# Point mutations in a minibinder against GlcG

The target is the GlcG protein from Acetobacteraceae.

Target sequence: MVRPAHAAPVDGTLSLSHARAAAIAAERHAEHLSTQIVVTIVDGGGHILLTERMPGAQLASLELAHRKAISAVYYKRPSKAFEDALAGGKMAVLALPDAMPAGGGLPIVQGGIVIGAIGVSGGNNAQDQESAQAGLDALSIGDKTQ

Starting binder sequence: MEYKSADEMARAVLRDLEKNGIKSKRVRFRSLREIADFLMALKKYANVGVRADGNTLEVRVNFNGKRYRITLEVE

All structures and outcomes described here are computed, and none comes from a binding measurement.

## T56S

The predicted affinity conferred by T56S roughly equals that of the incumbent (the best design so far, here the starting binder). Binder Thr56, in strand 3, only grazes target Met91, and serine does the same. The lost methyl group appears to contribute little.

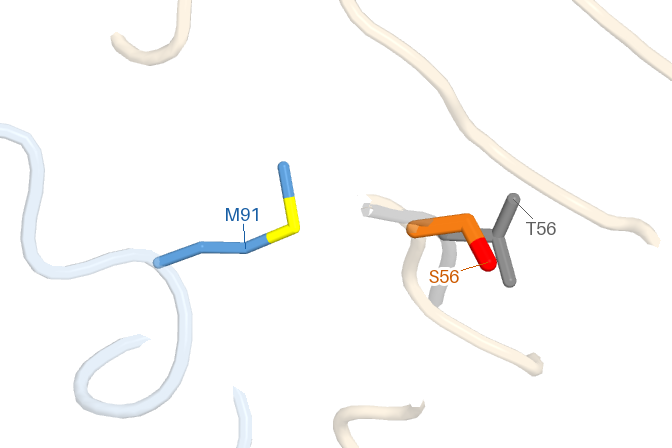
T56S near target Met91, with the old side chain in gray, the new one in orange and target residues in blue. The close-ups each come from a single predicted structure, whose polar contacts are dashed; the text counts only contacts that most of the models share.

## L57I

Computed against the incumbent, L57I is strongly negative for binding. Binder Leu57, in strand 3, packs against target Met91 and Leu94, whereas the mutant has no reliably modelled pose. Isoleucine is similarly hydrophobic but branches closer to the backbone, which suggests that shape matters at this patch.

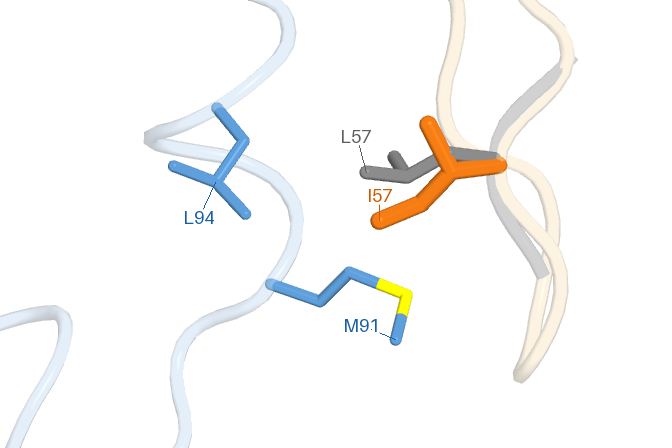
L57I overlaid on the incumbent's pose, with target Met91 and Leu94.

## S5A

With the incumbent as the baseline, S5A raises predicted affinity and is carried forward. Neither serine nor alanine at this helix 1 position makes a persistent target contact. Elsewhere, binder Tyr3 gains packing against target Ala60, while binder Ala36 loses its packing against target Leu94. The benefit is probably indirect, perhaps reflecting alanine's preference for helices.

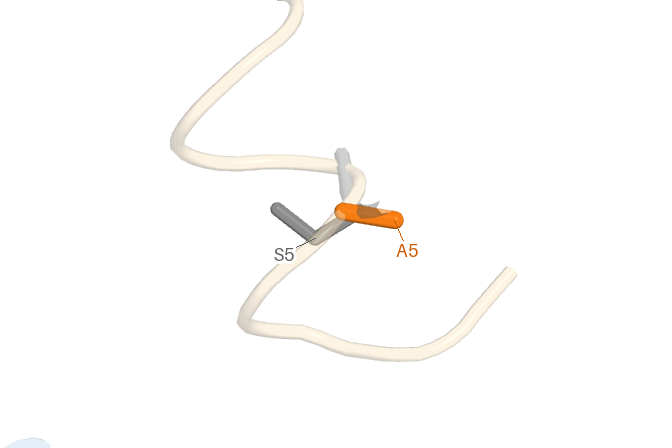
S5A, with no target residue near enough to be drawn.

## T56V

What T56V produces is essentially unaltered predicted binding. Valine replaces the hydroxyl of binder Thr56 with a methyl group but still only brushes target Met91. Binder Ala36 regains packing against target Leu94, without evident benefit, and threonine stays.

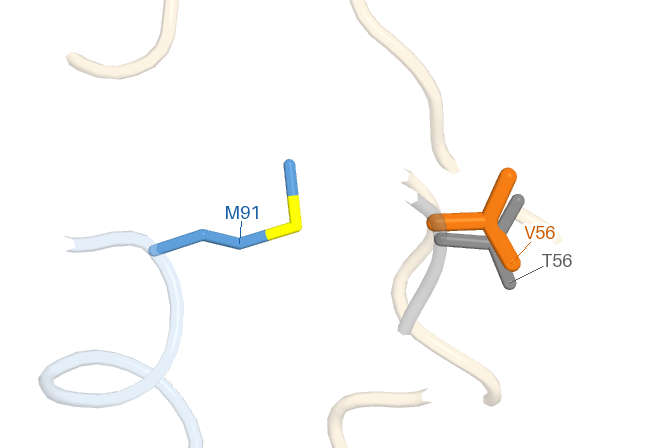
T56V beside target Met91.

## L32Y

With L32Y in place, the binder is predicted to underperform the incumbent by a wide margin. Binder Leu32, in helix 2, rests against target Leu86, Gly89 and Met91, a nonpolar surface suited to an aliphatic side chain. Tyrosine yields no dependable pose, possibly because its large, rigid ring cannot be accommodated.

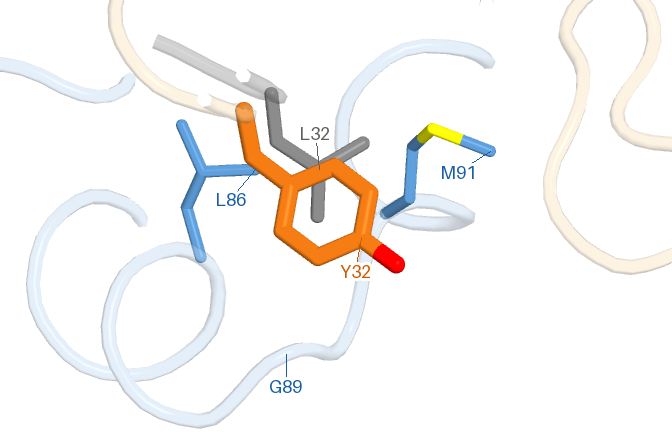
L32Y with target Leu86, Gly89 and Met91.

## L39F

The L39F mutant is predicted to bind far less tightly than the incumbent. Binder Leu39, in helix 2, lies at the edge of target Leu94, and phenylalanine packs against it, as binder Ala36 now does too. However, binder Ile35 shifts from target Leu94 to Met91, binder Tyr3 shifts from target Ala60 to Leu64, and the backbone of binder Met40 loses a hydrogen bond to target Arg67. The ring seems to gain its contact by disturbing the surrounding fit.

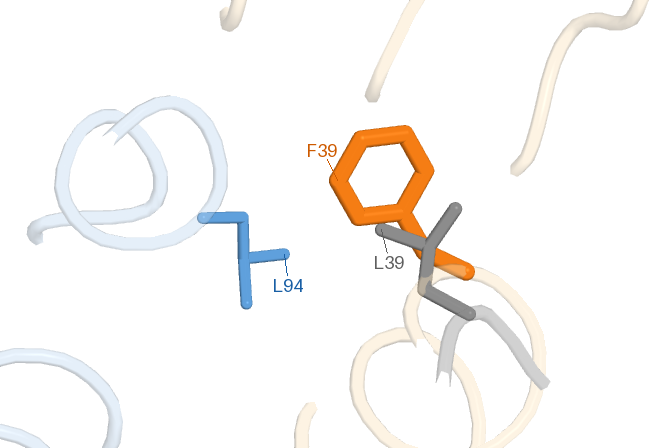
L39F next to target Leu94.

## L32F

The affinity predicted for L32F trails far behind that of the incumbent. The packing of binder Leu32 against target Leu86, Gly89 and Met91 again gives way to an uncertain pose. Phenylalanine lacks tyrosine's hydroxyl, so the ring itself is the likely difficulty in both mutants.

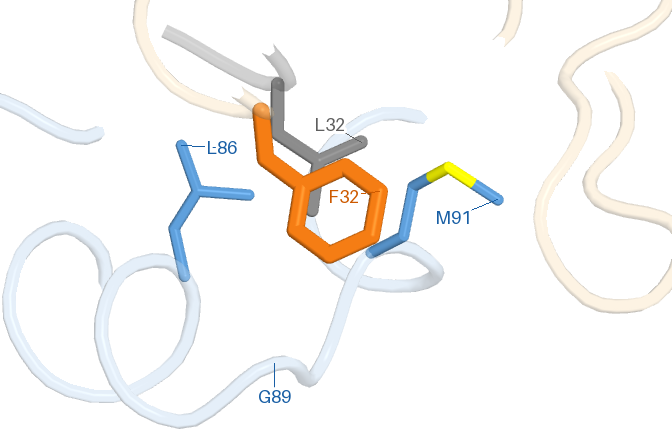
L32F with target Leu86, Gly89 and Met91.

## K43Q

The computed outcome of K43Q against the incumbent is negative for binding. Binder Lys43, in helix 2, makes only marginal contact with target Arg67, as does glutamine. Removing a positive charge near arginine might be expected to help, and the contacts do not explain the decline.

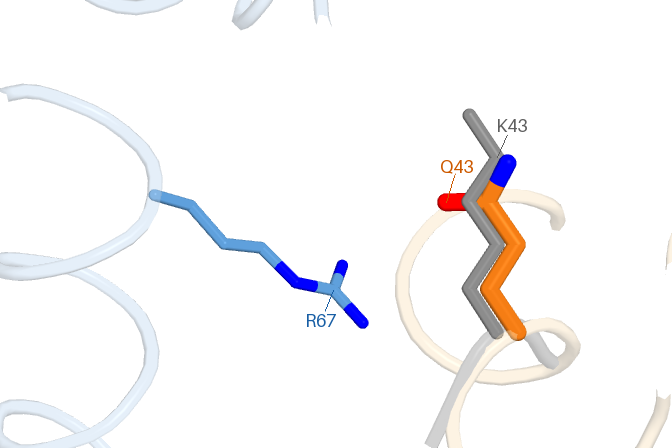
K43Q near target Arg67.

## L32I

Relative to the incumbent, L32I lowers predicted affinity, though less than the aromatic replacements do. Isoleucine keeps leucine's contacts with target Leu86, Gly89 and Met91. Binder Ala36 and Leu39 gain packing against target Leu94, but the backbone hydrogen bond from binder Met40 to target Arg67 disappears. The different branching may alter how helix 2 sits, implying that this site selects for shape as well as size.

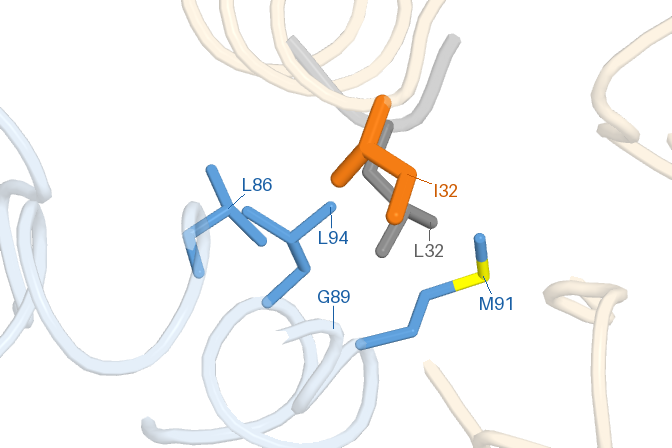
L32I with target Leu86, Gly89, Met91 and Leu94.

## A36S

What A36S produces is weaker predicted binding. Binder Ala36, in helix 2, lightly touches target Leu86, Leu94 and Pro101, and serine does likewise. With the contacts unchanged, plausible costs are a hydroxyl in nonpolar surroundings and serine's lower helix propensity.

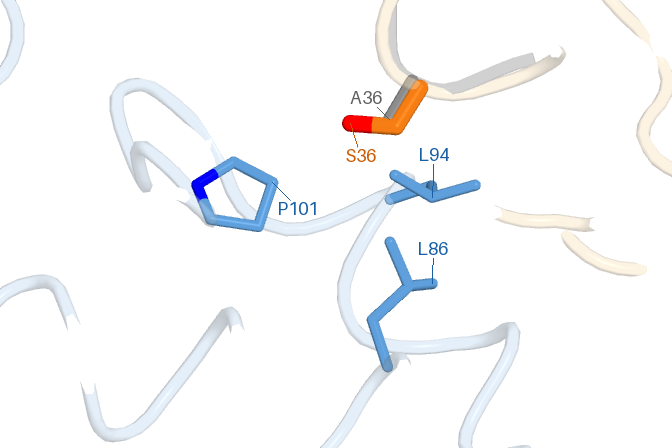
A36S among target Leu86, Leu94 and Pro101.

## K44I

With K44I in place, the binder outperforms the incumbent in predicted affinity, and the mutation joins S5A. Both lysine and isoleucine at this helix 2 position pack against target Glu63, so the positive charge appears dispensable despite the acidic neighbour. Binder Tyr3 gains packing against target Leu64, and the backbone of binder Lys43 gains a hydrogen bond to target Arg67. A compact nonpolar side chain may let the binder settle closer to this target helix.

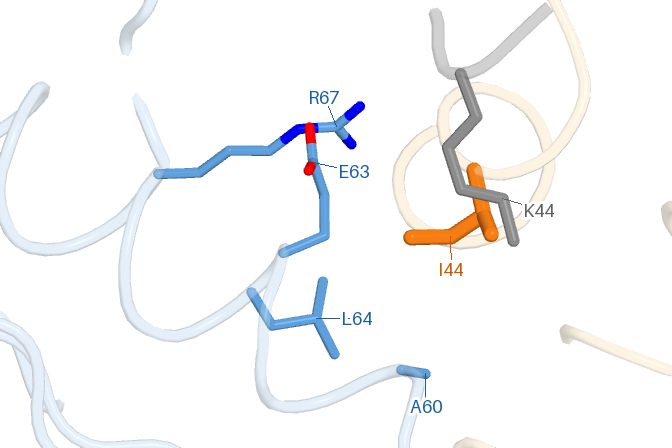
K44I with target Ala60, Glu63, Leu64 and Arg67.

## A41M

The A41M mutant is predicted to bind more tightly than the incumbent and replaces it. Binder Ala41, in helix 2, has no lasting target contact, whereas the longer, flexible methionine reaches target Leu64. Binder Ile44 gains packing against target Ala60, while binder Tyr3 leaves that residue and forms a hydrogen bond to target Asn125. The added hydrophobic contact plausibly drives the gain, although these adjustments may contribute.

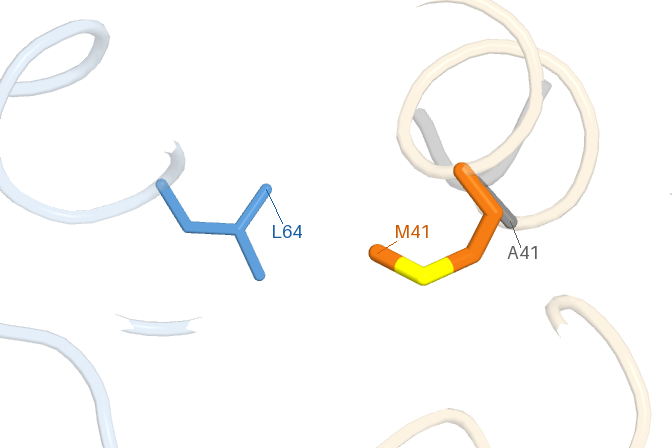
A41M beside target Leu64.

## I70L

The predicted affinity conferred by I70L is about equal to that of the incumbent, now S5A/A41M/K44I. Neither side chain at this position in binder strand 4 consistently contacts the target. An exchange of isomers that is costly at positions 32 and 57 thus appears harmless away from the interface.

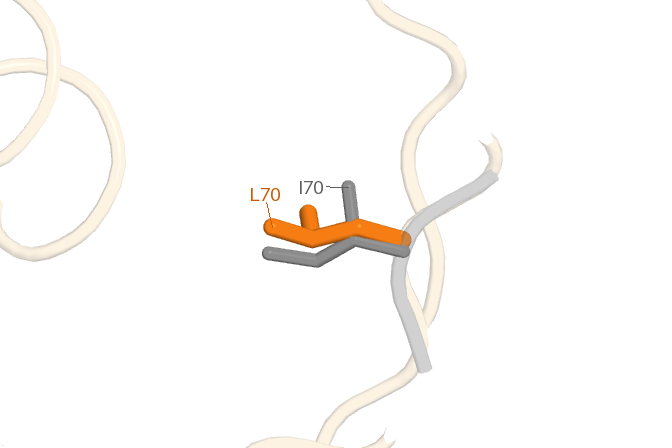
I70L, with no target residue within drawing range.

## K19E

Computed against the incumbent, K19E is flat for binding. Binder Lys19, in helix 1, does not engage the target in any sustained way, and neither does glutamate. The charge reversal is probably too remote to matter.

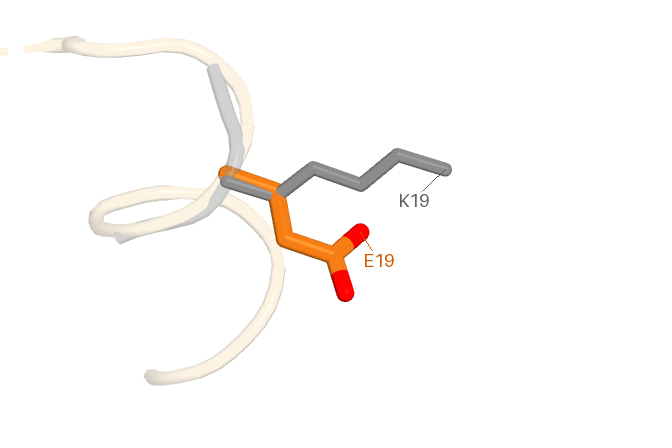
K19E, with no target residue close enough to show.

## K43L

With the incumbent as the baseline, K43L sharply lowers predicted affinity. Binder Lys43 hydrogen-bonds to target Arg67 through its backbone, and the mutant cannot be placed with confidence. Leucine has the same backbone groups, so that bond alone does not explain the result. Together with K43Q, it suggests a preference for lysine's length or charge.

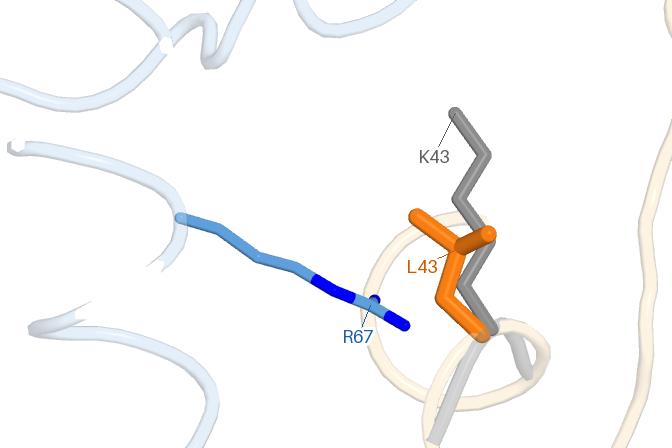
K43L superimposed on the incumbent's pose, with target Arg67.

## A52V

What A52V produces is little or no change in predicted binding. In the incumbent, binder Ala52 in strand 2 skims target Ala92 and Ala95, and the larger valine packs against Ala92. The site seems to tolerate the added bulk without rewarding it, and alanine is retained.

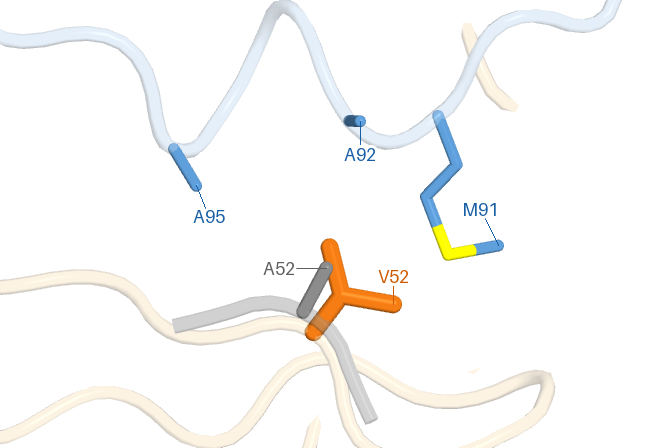
A52V with target Met91, Ala92 and Ala95.

## T56S

With T56S in place, now on the S5A/A41M/K44I background, the binder matches the incumbent in predicted affinity. Serine, like threonine, stays at the margin of target Met91, consistent with the earlier mutants at this position.

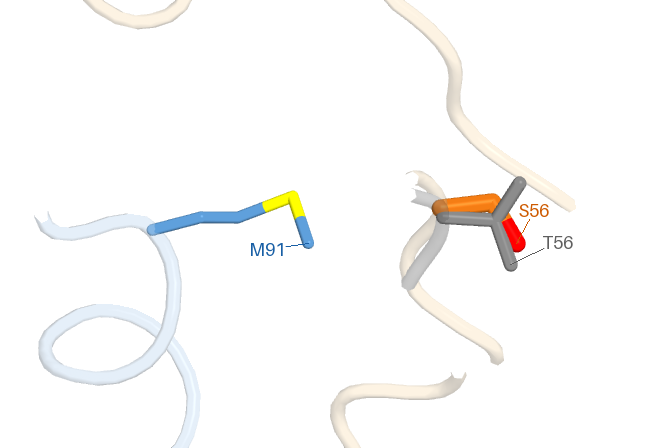
T56S on this background, near target Met91.

## N55D

The N55D mutant is predicted to bind about as tightly as the incumbent and is not adopted. Binder Asn55, in a loop, only brushes target Met91, as does the similarly sized aspartate. The added charge probably remains exposed to solvent.

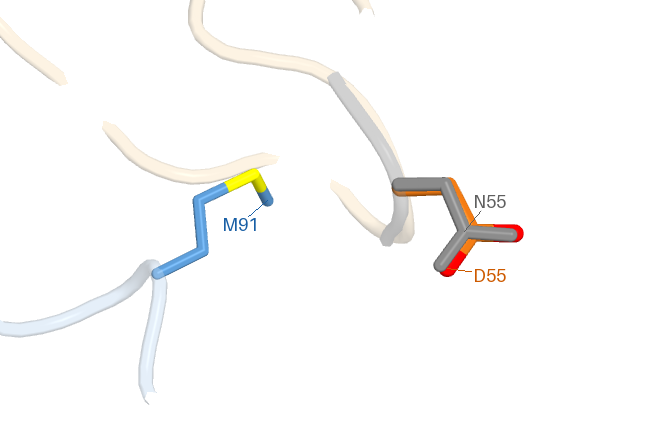
N55D near target Met91.

## Final design

The best design overall is S5A/A41M/K44I. It is predicted to bind far better than the starting binder, and its interface is modelled with confidence.

Final binder sequence: MEYKAADEMARAVLRDLEKNGIKSKRVRFRSLREIADFLMMLKIYANVGVRADGNTLEVRVNFNGKRYRITLEVE

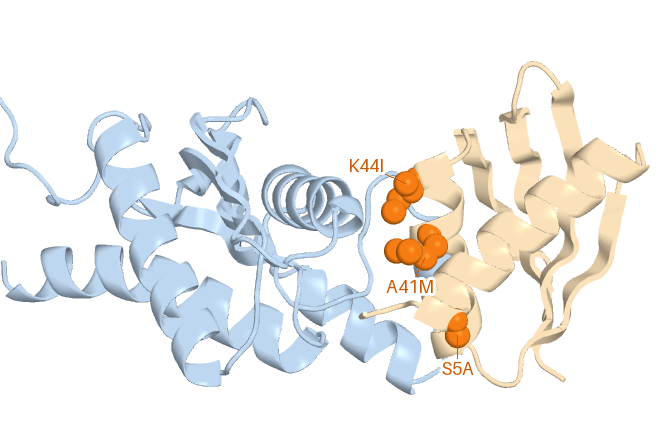
The whole final complex, with the target in pale blue, the binder in pale orange and side chains that differ from the start as orange spheres.

## What the predictions favor against GlcG

The predictions favor aliphatic side chains closely fitted to the target's Leu86, Gly89, Met91, Leu94 and Ala95. Binder Leu32, Ile35, Leu39, Val50 and Leu57 cover this patch, with leucine preferred over every alternative tried at 32, 39 and 57. Position 36 does better with alanine than serine.

Along the target helix bearing Ala60, Glu63 and Leu64, the predictions favor nonpolar side chains with enough reach, supplied by binder Met41 and Ile44. Lysine is preferred at binder position 43, beside target Arg67, and alanine at position 5 appears to help indirectly.

Other modelled contacts are untested by mutation. Binder Met40 packs against target Met100 and Ala102, and binder Arg33 hydrogen-bonds to the backbone of target Pro101. Binder Tyr3 engages target Leu64 and Asn125, binder Met1 meets target Gln58, and binder Glu2 packs against target Asn124, although it lies near the like charge of target Asp128.

The changes to avoid are aromatic rings at binder positions 32 and 39, isoleucine at 32 and 57, serine at 36, and glutamine or leucine at 43. The substitutions tried at 19, 52, 55, 56 and 70 leave predicted binding about the same.